The binder covered a long, helical face of FAM136A, where a strip of valine, leucine and phenylalanine side chains ran among glutamines and charged residues.

Target sequence: MAELQQLRVQEAVESMVKSLERENIRKMQGLMFRCSASCCEDSQASMKQVHQCIERCHVPLAQAQALVTSELEKFQDRLARCTMHCNDKAKDSIDAGSKELQVKQQLDSCVTKCVDDHMHLIPTMTKKMKEALLSIGK

The starting design was an 88-residue minibinder that met this face mainly with its second and third helices.

Starting sequence: MSEVVRELKGLLREIRALRRRTKSPHTKAHLRKMERIVERWIRMLERLERAARRGDEIAAIQAALLALIAYAVRRPMLLYLRSVAPFQ

Folding the sequences together gives this model.
């Protein structure tokens, strides 16, 4: 049961990350390379000025990674809170005298619903992330 | 289970190594954030795994689910690290 839910979440998140990389991040990386190369073309710049120029070129990519990480953390936090609620219900059932097998079946069903509900959020989350990444890329 | 923790510890080592050789203050700060996230995931998983070994079945299920979610988040971090590593 948990192994099936792992595959569902992993495949969905991988697909989303691959899409974001292909459509947005790869372009930002290319811009960073061209920006860095331009920094090196000013023969009047000091070594310190060239270094600072290149550092500025990296900022958009760092912002993009921070955005992706932040959104995935939020997704994980929401899913974790959902499964913790399932755990609380299972504990209540144990305290009320329910059989261990019935409690396990209740827990498994509750967790499956948590995953199903959060999987439905992925398309909206992906759209939001793509829009935010385009704003960074300018 | 312990495989996921082992892989997260490997990721943590990669983040720390890159942070140490990176000269950019902006990149260092971002890598420190990633470091803290991975450390938190490792601590949570180890705690739940210990409870599961003591026979807490609910902790075992929580550990399995948390490991799966943490593992999925790990992949976006690896993609970032590999995008930035050539410039350090």
């Amino acid at each position: 049961m948990a192994e099936l839910q792992q595959l569902r979440v992993q495949e969905a998140v991988e697909s989303m990350v691959k899409s974001l990389e292909r459509e947005n991040i790869r372009k930002m990386q290319g811009l960073m390379f061209r920006c860095s190369a331009s920094c090196c073309e000013d023969s009047q710049a000091s070594m310190k000025q060239v270094h600072q120029c290149i550092e500025r070129c990296h900022v958009p990519l760092a912002q993009a990674q921070a955005l992706v990480t932040s959104e995935l953390e939020k997704f994980q936090d929401r899913l974790a809170r959902c499964t913790m609620h399932c755990n609380d219900k299972a504990k209540d059932s144990i305290d009320a005298g329910s059989k261990e097998l019935q409690v396990k079946q209740q827990l498994d069903s509750c967790v499956t619903k948590c995953v199903d509900d959060h999987m439905h959020l992925i398309p909206t989350m992906t759209k939001k992330m793509k829009e935010a990444l385009l704003s960074i890329g300018k | 289970m312990s495989e996921v923790v082992r892989e997260l510890k490997g990721l943590l080592r990669e983040i720390r190594a890159l942070r140490r050789r990176t000269k950019s203050p902006h990149t260092k700060a971002h890598l420190r954030k990633m470091e803290r996230i991975v450390e938190r995931w490792i601590r949570m998983l180890e705690r739940l795994e210990r409870a599961a070994r003591r026979g807490d079945e609910i902790a075992a299920i929580q550990a399995a689910l948390l490991a799966l979610i943490a593992y999925a988040v790990r992949r976006p971090m690896l993609l970032y690290l590999r995008s930035v590593a050539p410039f350090q």

All structures and all shifts in binding described here came from computation, and none was checked by experiment. Each mutant was compared with its parent, the best design up to that point.

Valine in place of the binder's Ile37, with glutamate in place of Arg40, sent computed binding sharply down. In the parent, these second-helix residues converged on target Glu73: Ile37 lay against it and Thr69, while Arg40 formed a salt bridge to it. The mutant could not be placed reliably, so charge repulsion is a plausible but unproven cause.

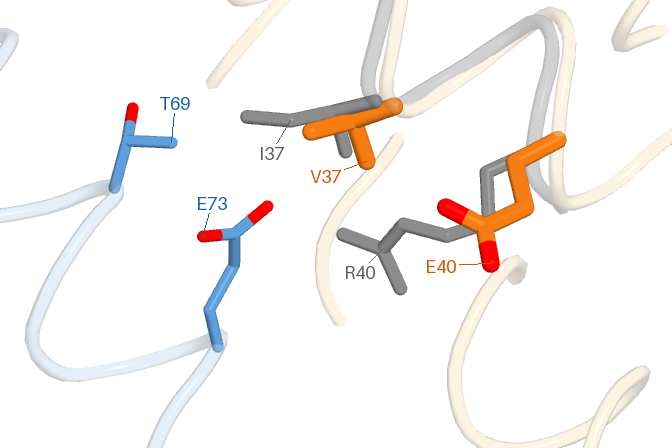
Binder Ile37 to valine and Arg40 to glutamate are laid onto the parent's pose near target Thr69 and Glu73, with old side chains gray, new ones orange and target residues blue. These views use one predicted model apiece and draw its polar contacts as dashes; the text counts only contacts that most of the models share.

Serine in place of the binder's Met34 and lysine in place of Gln88 were strongly disfavored by the calculation, leaving no trustworthy pose. Met34, on the second helix, had rested on target Gln65, whereas the terminal Gln88 had no stable partner. Lost methionine packing seemed the likelier explanation.

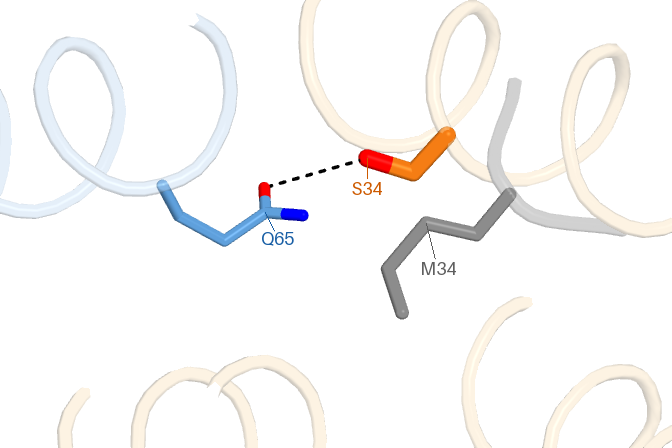
Binder Met34 to serine is shown with target Gln65.

On the binder's third helix, threonine in place of Tyr80 and asparagine in place of Ser83 were predicted to be harmful. The tyrosine had spanned target Leu61, Ala62 and Gln65; the smaller threonine met Val68 instead. Asn83 made a backbone hydrogen bond to target Gln29, which serine had only grazed. Binder His26, His30 and Met34 also lost contacts, suggesting that the second helix had loosened.

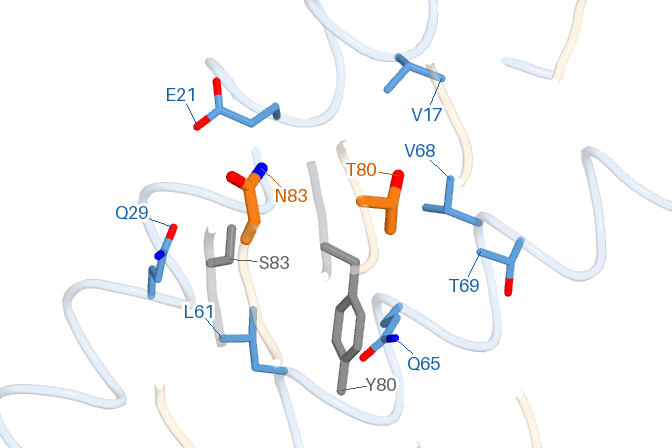
Binder Tyr80 to threonine and Ser83 to asparagine are shown with target Gln29, Leu61, Gln65 and Val68.

A mutant with phenylalanine in place of both Leu68 and Leu79 was predicted to bind worse. These third-helix leucines had made little contact. The ring at 68 reached target Gln10, Val13 and Glu14, and that at 79 reached Gln29, Phe33 and Leu61, but binder His30 lost its hydrogen bond to target Gln65. The added bulk may have disturbed the fit elsewhere.

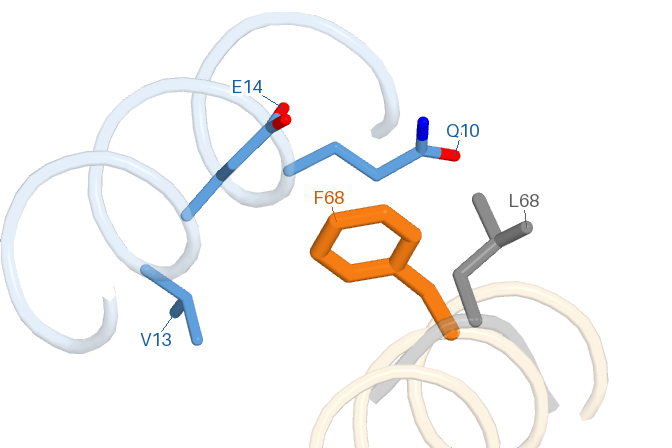
Binder Leu68 to phenylalanine is shown near target Gln10, Val13 and Glu14, with the parent laid onto the new pose.

Arginine in place of Glu57 and serine in place of Tyr80 made the binder far inferior by the score. No dependable pose emerged. One mutation reversed the charge that had paired with target Lys104, the other removed the ring covering target Leu61, Ala62 and Gln65, and either could have been responsible.

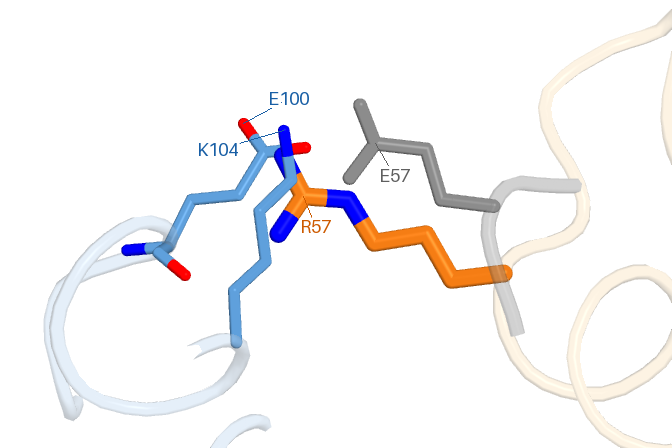
Binder Glu57 to arginine is laid onto the parent's pose near target Glu100 and Lys104.

With arginine in place of the binder's Met34 and leucine in place of Ile37, computed binding fell steeply. The original pair had covered target Gln65, Thr69 and Glu73, and the mutant's position was uncertain. Perhaps a charge or a differently branched side chain fitted poorly there.

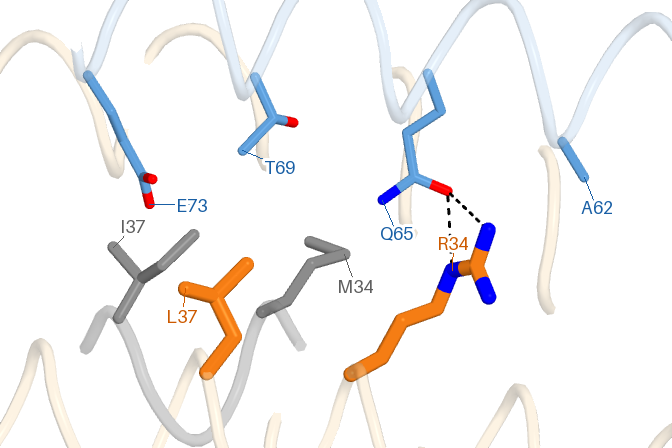
Binder Met34 to arginine and Ile37 to leucine are shown with target Ala62, Gln65, Thr69 and Glu73.

Arginine in place of Tyr71 and isoleucine in place of Leu79, on the binder's third helix, were strongly favored by the calculation, and this mutant became the parent. Position 71 had no lasting target contact before or after. Ile79 settled against target Glu21, where leucine had found no steady partner. That modest difference hardly explained so large a gain, and neither mutation could be credited alone.

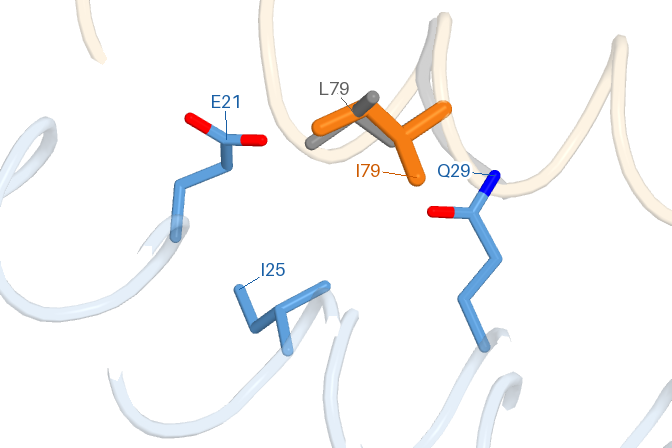
Binder Leu79 to isoleucine is shown near target Glu21, Ile25 and Gln29, with the earlier binder laid onto the new pose.

Leucine in place of the binder's Met34 and isoleucine in place of Tyr80 left computed binding about level, and were not kept. The binder sat differently: residue 34 moved from target Gln65 to Thr69, and residue 80 traded target Leu61 and Ala62 for Val17, Val68 and Thr69 while holding Gln65. These hydrophobic replacements apparently supported an alternative fit.

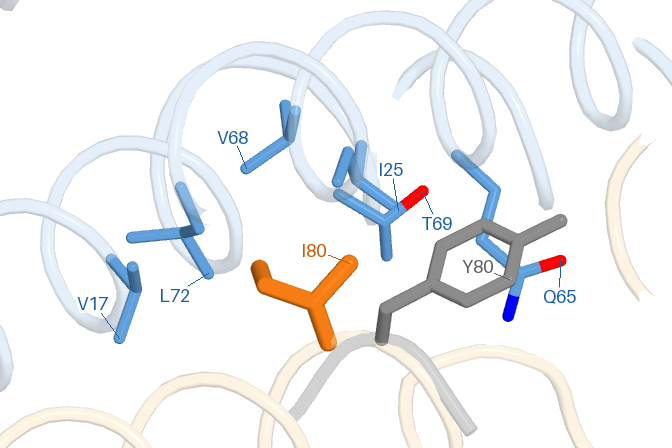
Binder Tyr80 to isoleucine is shown near target Val17, Gln65, Val68 and Thr69, with the parent laid onto the new pose.

Proline in place of Leu68 and isoleucine in place of Pro76 gave a mutant predicted to bind better, which became the parent. Pro68 kept the leucine's contact with target Gln10 and added Gln6 and Val9. Ile76 pressed against target Val17, Gln65 and Val68, which proline had merely brushed. Binder Met44, Ala64 and Leu65 gained contacts too. Fuller packing at 76 may have helped, as may relocating a helix-bending proline along the third helix.

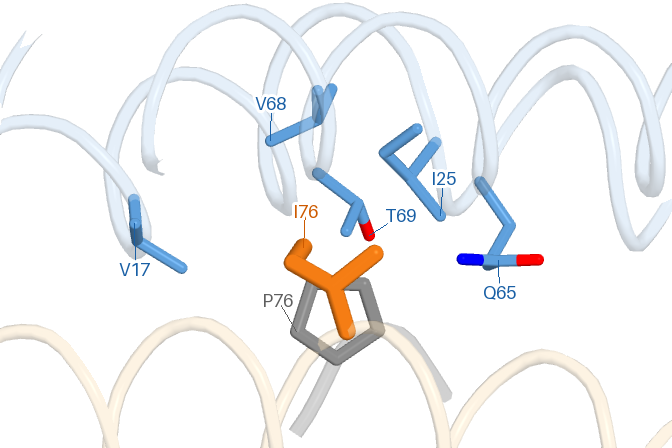
Binder Pro76 to isoleucine is shown with target Val17, Gln65 and Val68.

Valine in place of the binder's His26 and histidine in place of Arg75 were predicted to be harmless, but the parent stayed. Residue 26 lost touch with target Val59. Arg75 had lain along target Lys18 and formed a salt bridge with Glu21, whereas histidine offered Glu21 a hydrogen bond. Neither original interaction appeared essential.

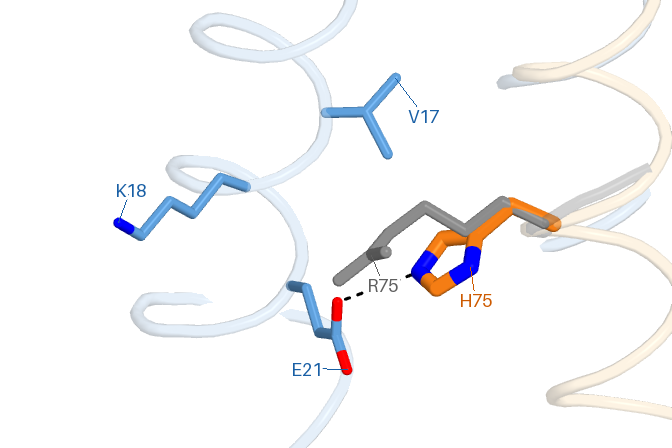
Binder Arg75 to histidine is shown with target Val17, Lys18 and Glu21.

Phenylalanine in place of the binder's Leu65, with proline in place of Arg75, scored about the same and was set aside. The ring retained target Gln5, Leu79 and Val115 and added Gln6, Val9, Thr83 and Val111. Proline gave up the salt bridge, and binder Trp41 and Met44 left target Gln76. Gains and losses may have cancelled.

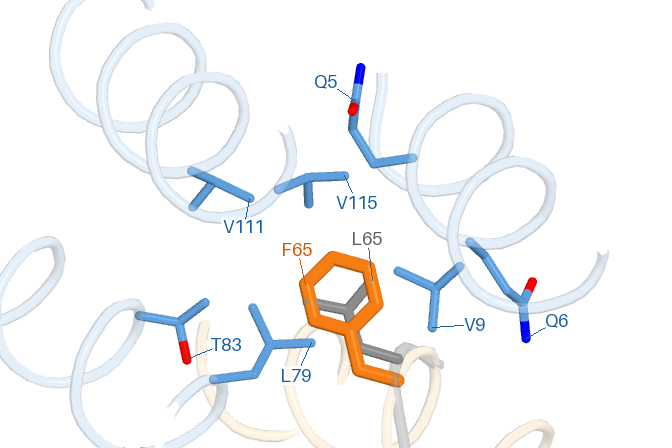
Binder Leu65 to phenylalanine is shown with target Gln5, Val9, Leu79, Val111 and Val115.

Glutamine in place of the binder's Ala64 and valine in place of Tyr80 were neutral in the calculation, so the parent stood. Gln64 preserved alanine's backbone hydrogen bond to target Gln6 and also reached Ala2. Val80 lost target Ala62 but held Leu61 and Gln65, which was seemingly enough in this background.

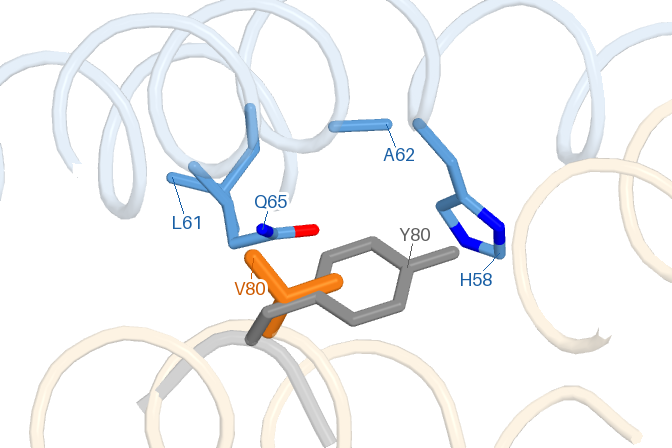
Binder Tyr80 to valine is shown with target His58, Leu61, Ala62 and Gln65.

With alanine in place of both Leu66 and Arg75 of the binder, computed binding scarcely moved, and the parent was retained. Residue 66 drew back from target Gln76, and residue 75 released target Lys18 and Glu21. The salt bridge again looked dispensable, perhaps because water competed for those charges.

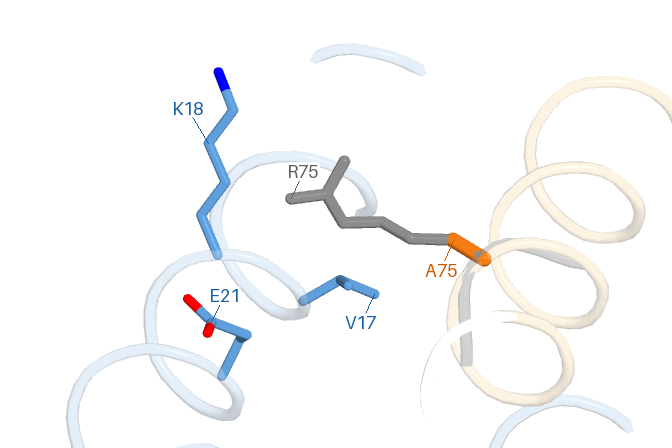
Binder Arg75 to alanine is shown with target Val17, Lys18 and Glu21.

A mutant carrying valine in place of Ile37 and phenylalanine in place of Met77 was comparable by the score and went no further. Valine only skimmed target Thr69, while Phe77 reached it from the third helix and kept methionine's contact with target Gln65. Valine's acceptance here cast suspicion on the earlier charge reversal at binder position 40, though the backgrounds differed.

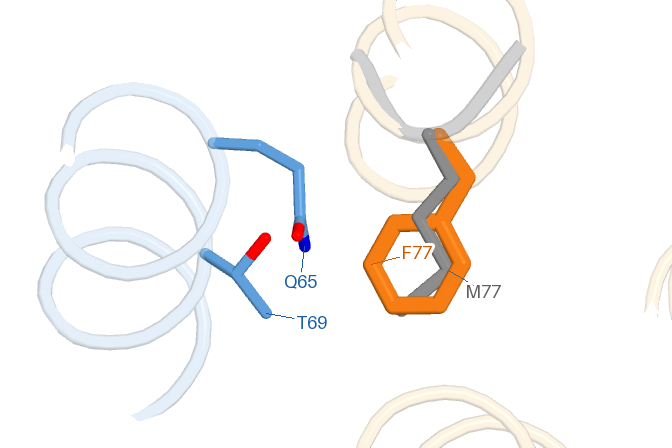
Binder Met77 to phenylalanine is shown with target Gln65 and Thr69.

Glutamate in place of the binder's Ile37 and tyrosine in place of Ile58 made little predicted difference and were not adopted. Glu37 exchanged packing on target Thr69 for a hydrogen bond, but sat near the like-charged target Glu73, which lost its bond to binder Trp41. Tyr58 kept target Thr83 and Asn87 and hydrogen-bonded to Thr83 and the Met84 backbone, possibly offsetting the repulsion.

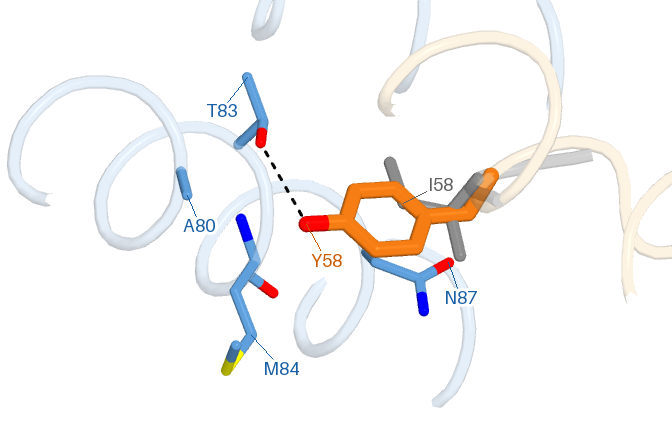
Binder Ile58 to tyrosine is shown with target Ala80, Thr83, Met84 and Asn87.

Valine in place of Ile79 and histidine in place of Tyr80 gave a binder expected to bind much like the parent, which was kept. Valine fell short of firm contact with target Glu21 and Gln29. Histidine lost target Leu61 but still covered Ala62 and Gln65, so its ring may have done much of tyrosine's work.

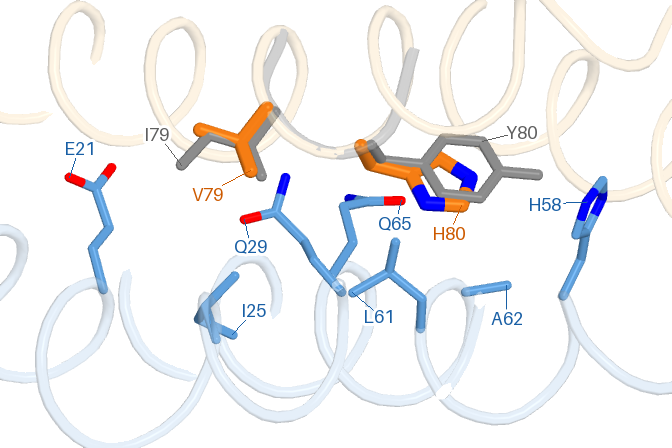
Binder Ile79 to valine and Tyr80 to histidine are shown with target Glu21, Gln29, Leu61, Ala62 and Gln65.

The best design overall carried Pro68, Arg71, Ile76 and Ile79. It was predicted to bind far better than the start, with a confidently modelled interface.

Final sequence: MSEVVRELKGLLREIRALRRRTKSPHTKAHLRKMERIVERWIRMLERLERAARRGDEIAAIQAALLAPIARAVRRIMLIYLRSVAPFQ

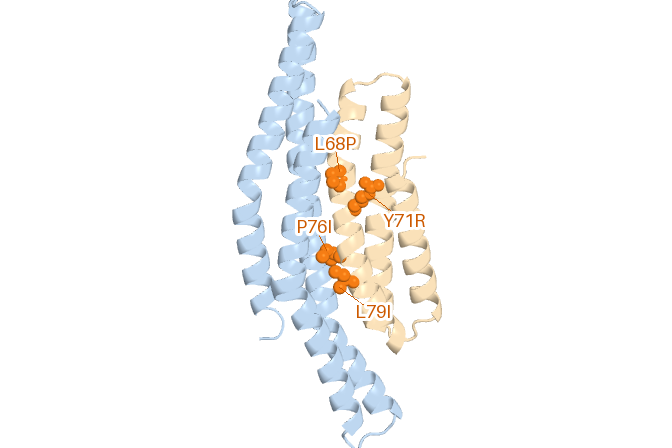
The final complex is shown with the target pale blue, the binder pale orange and the side chains that differ from the start as orange spheres.

The predictions favored a binder laying hydrophobic side chains along the target's nonpolar strip: Leu65 on target Leu79 and Val115, Ile69 on target Leu72 and Phe75, Ile76 on target Val17 and Val68, and Phe87 on target Phe33. The gains came in pairs, binder Ile79 with Arg71 and Ile76 with Pro68. Near target Gln65, binder position 80 suited a ring or a branched hydrophobic residue, and position 34 methionine or leucine. Binder Arg40 and Glu57 complemented target Glu73 and Lys104, whereas binder position 75 accepted varied replacements.

The calculations argued against reversing the binder's charges at 40 or 57, serine or arginine at 34, small polar residues at 80, and paired phenylalanines at 68 and 79. Each warning rests on double mutants of the starting design. Extra contacts from larger side chains did not reliably raise computed binding.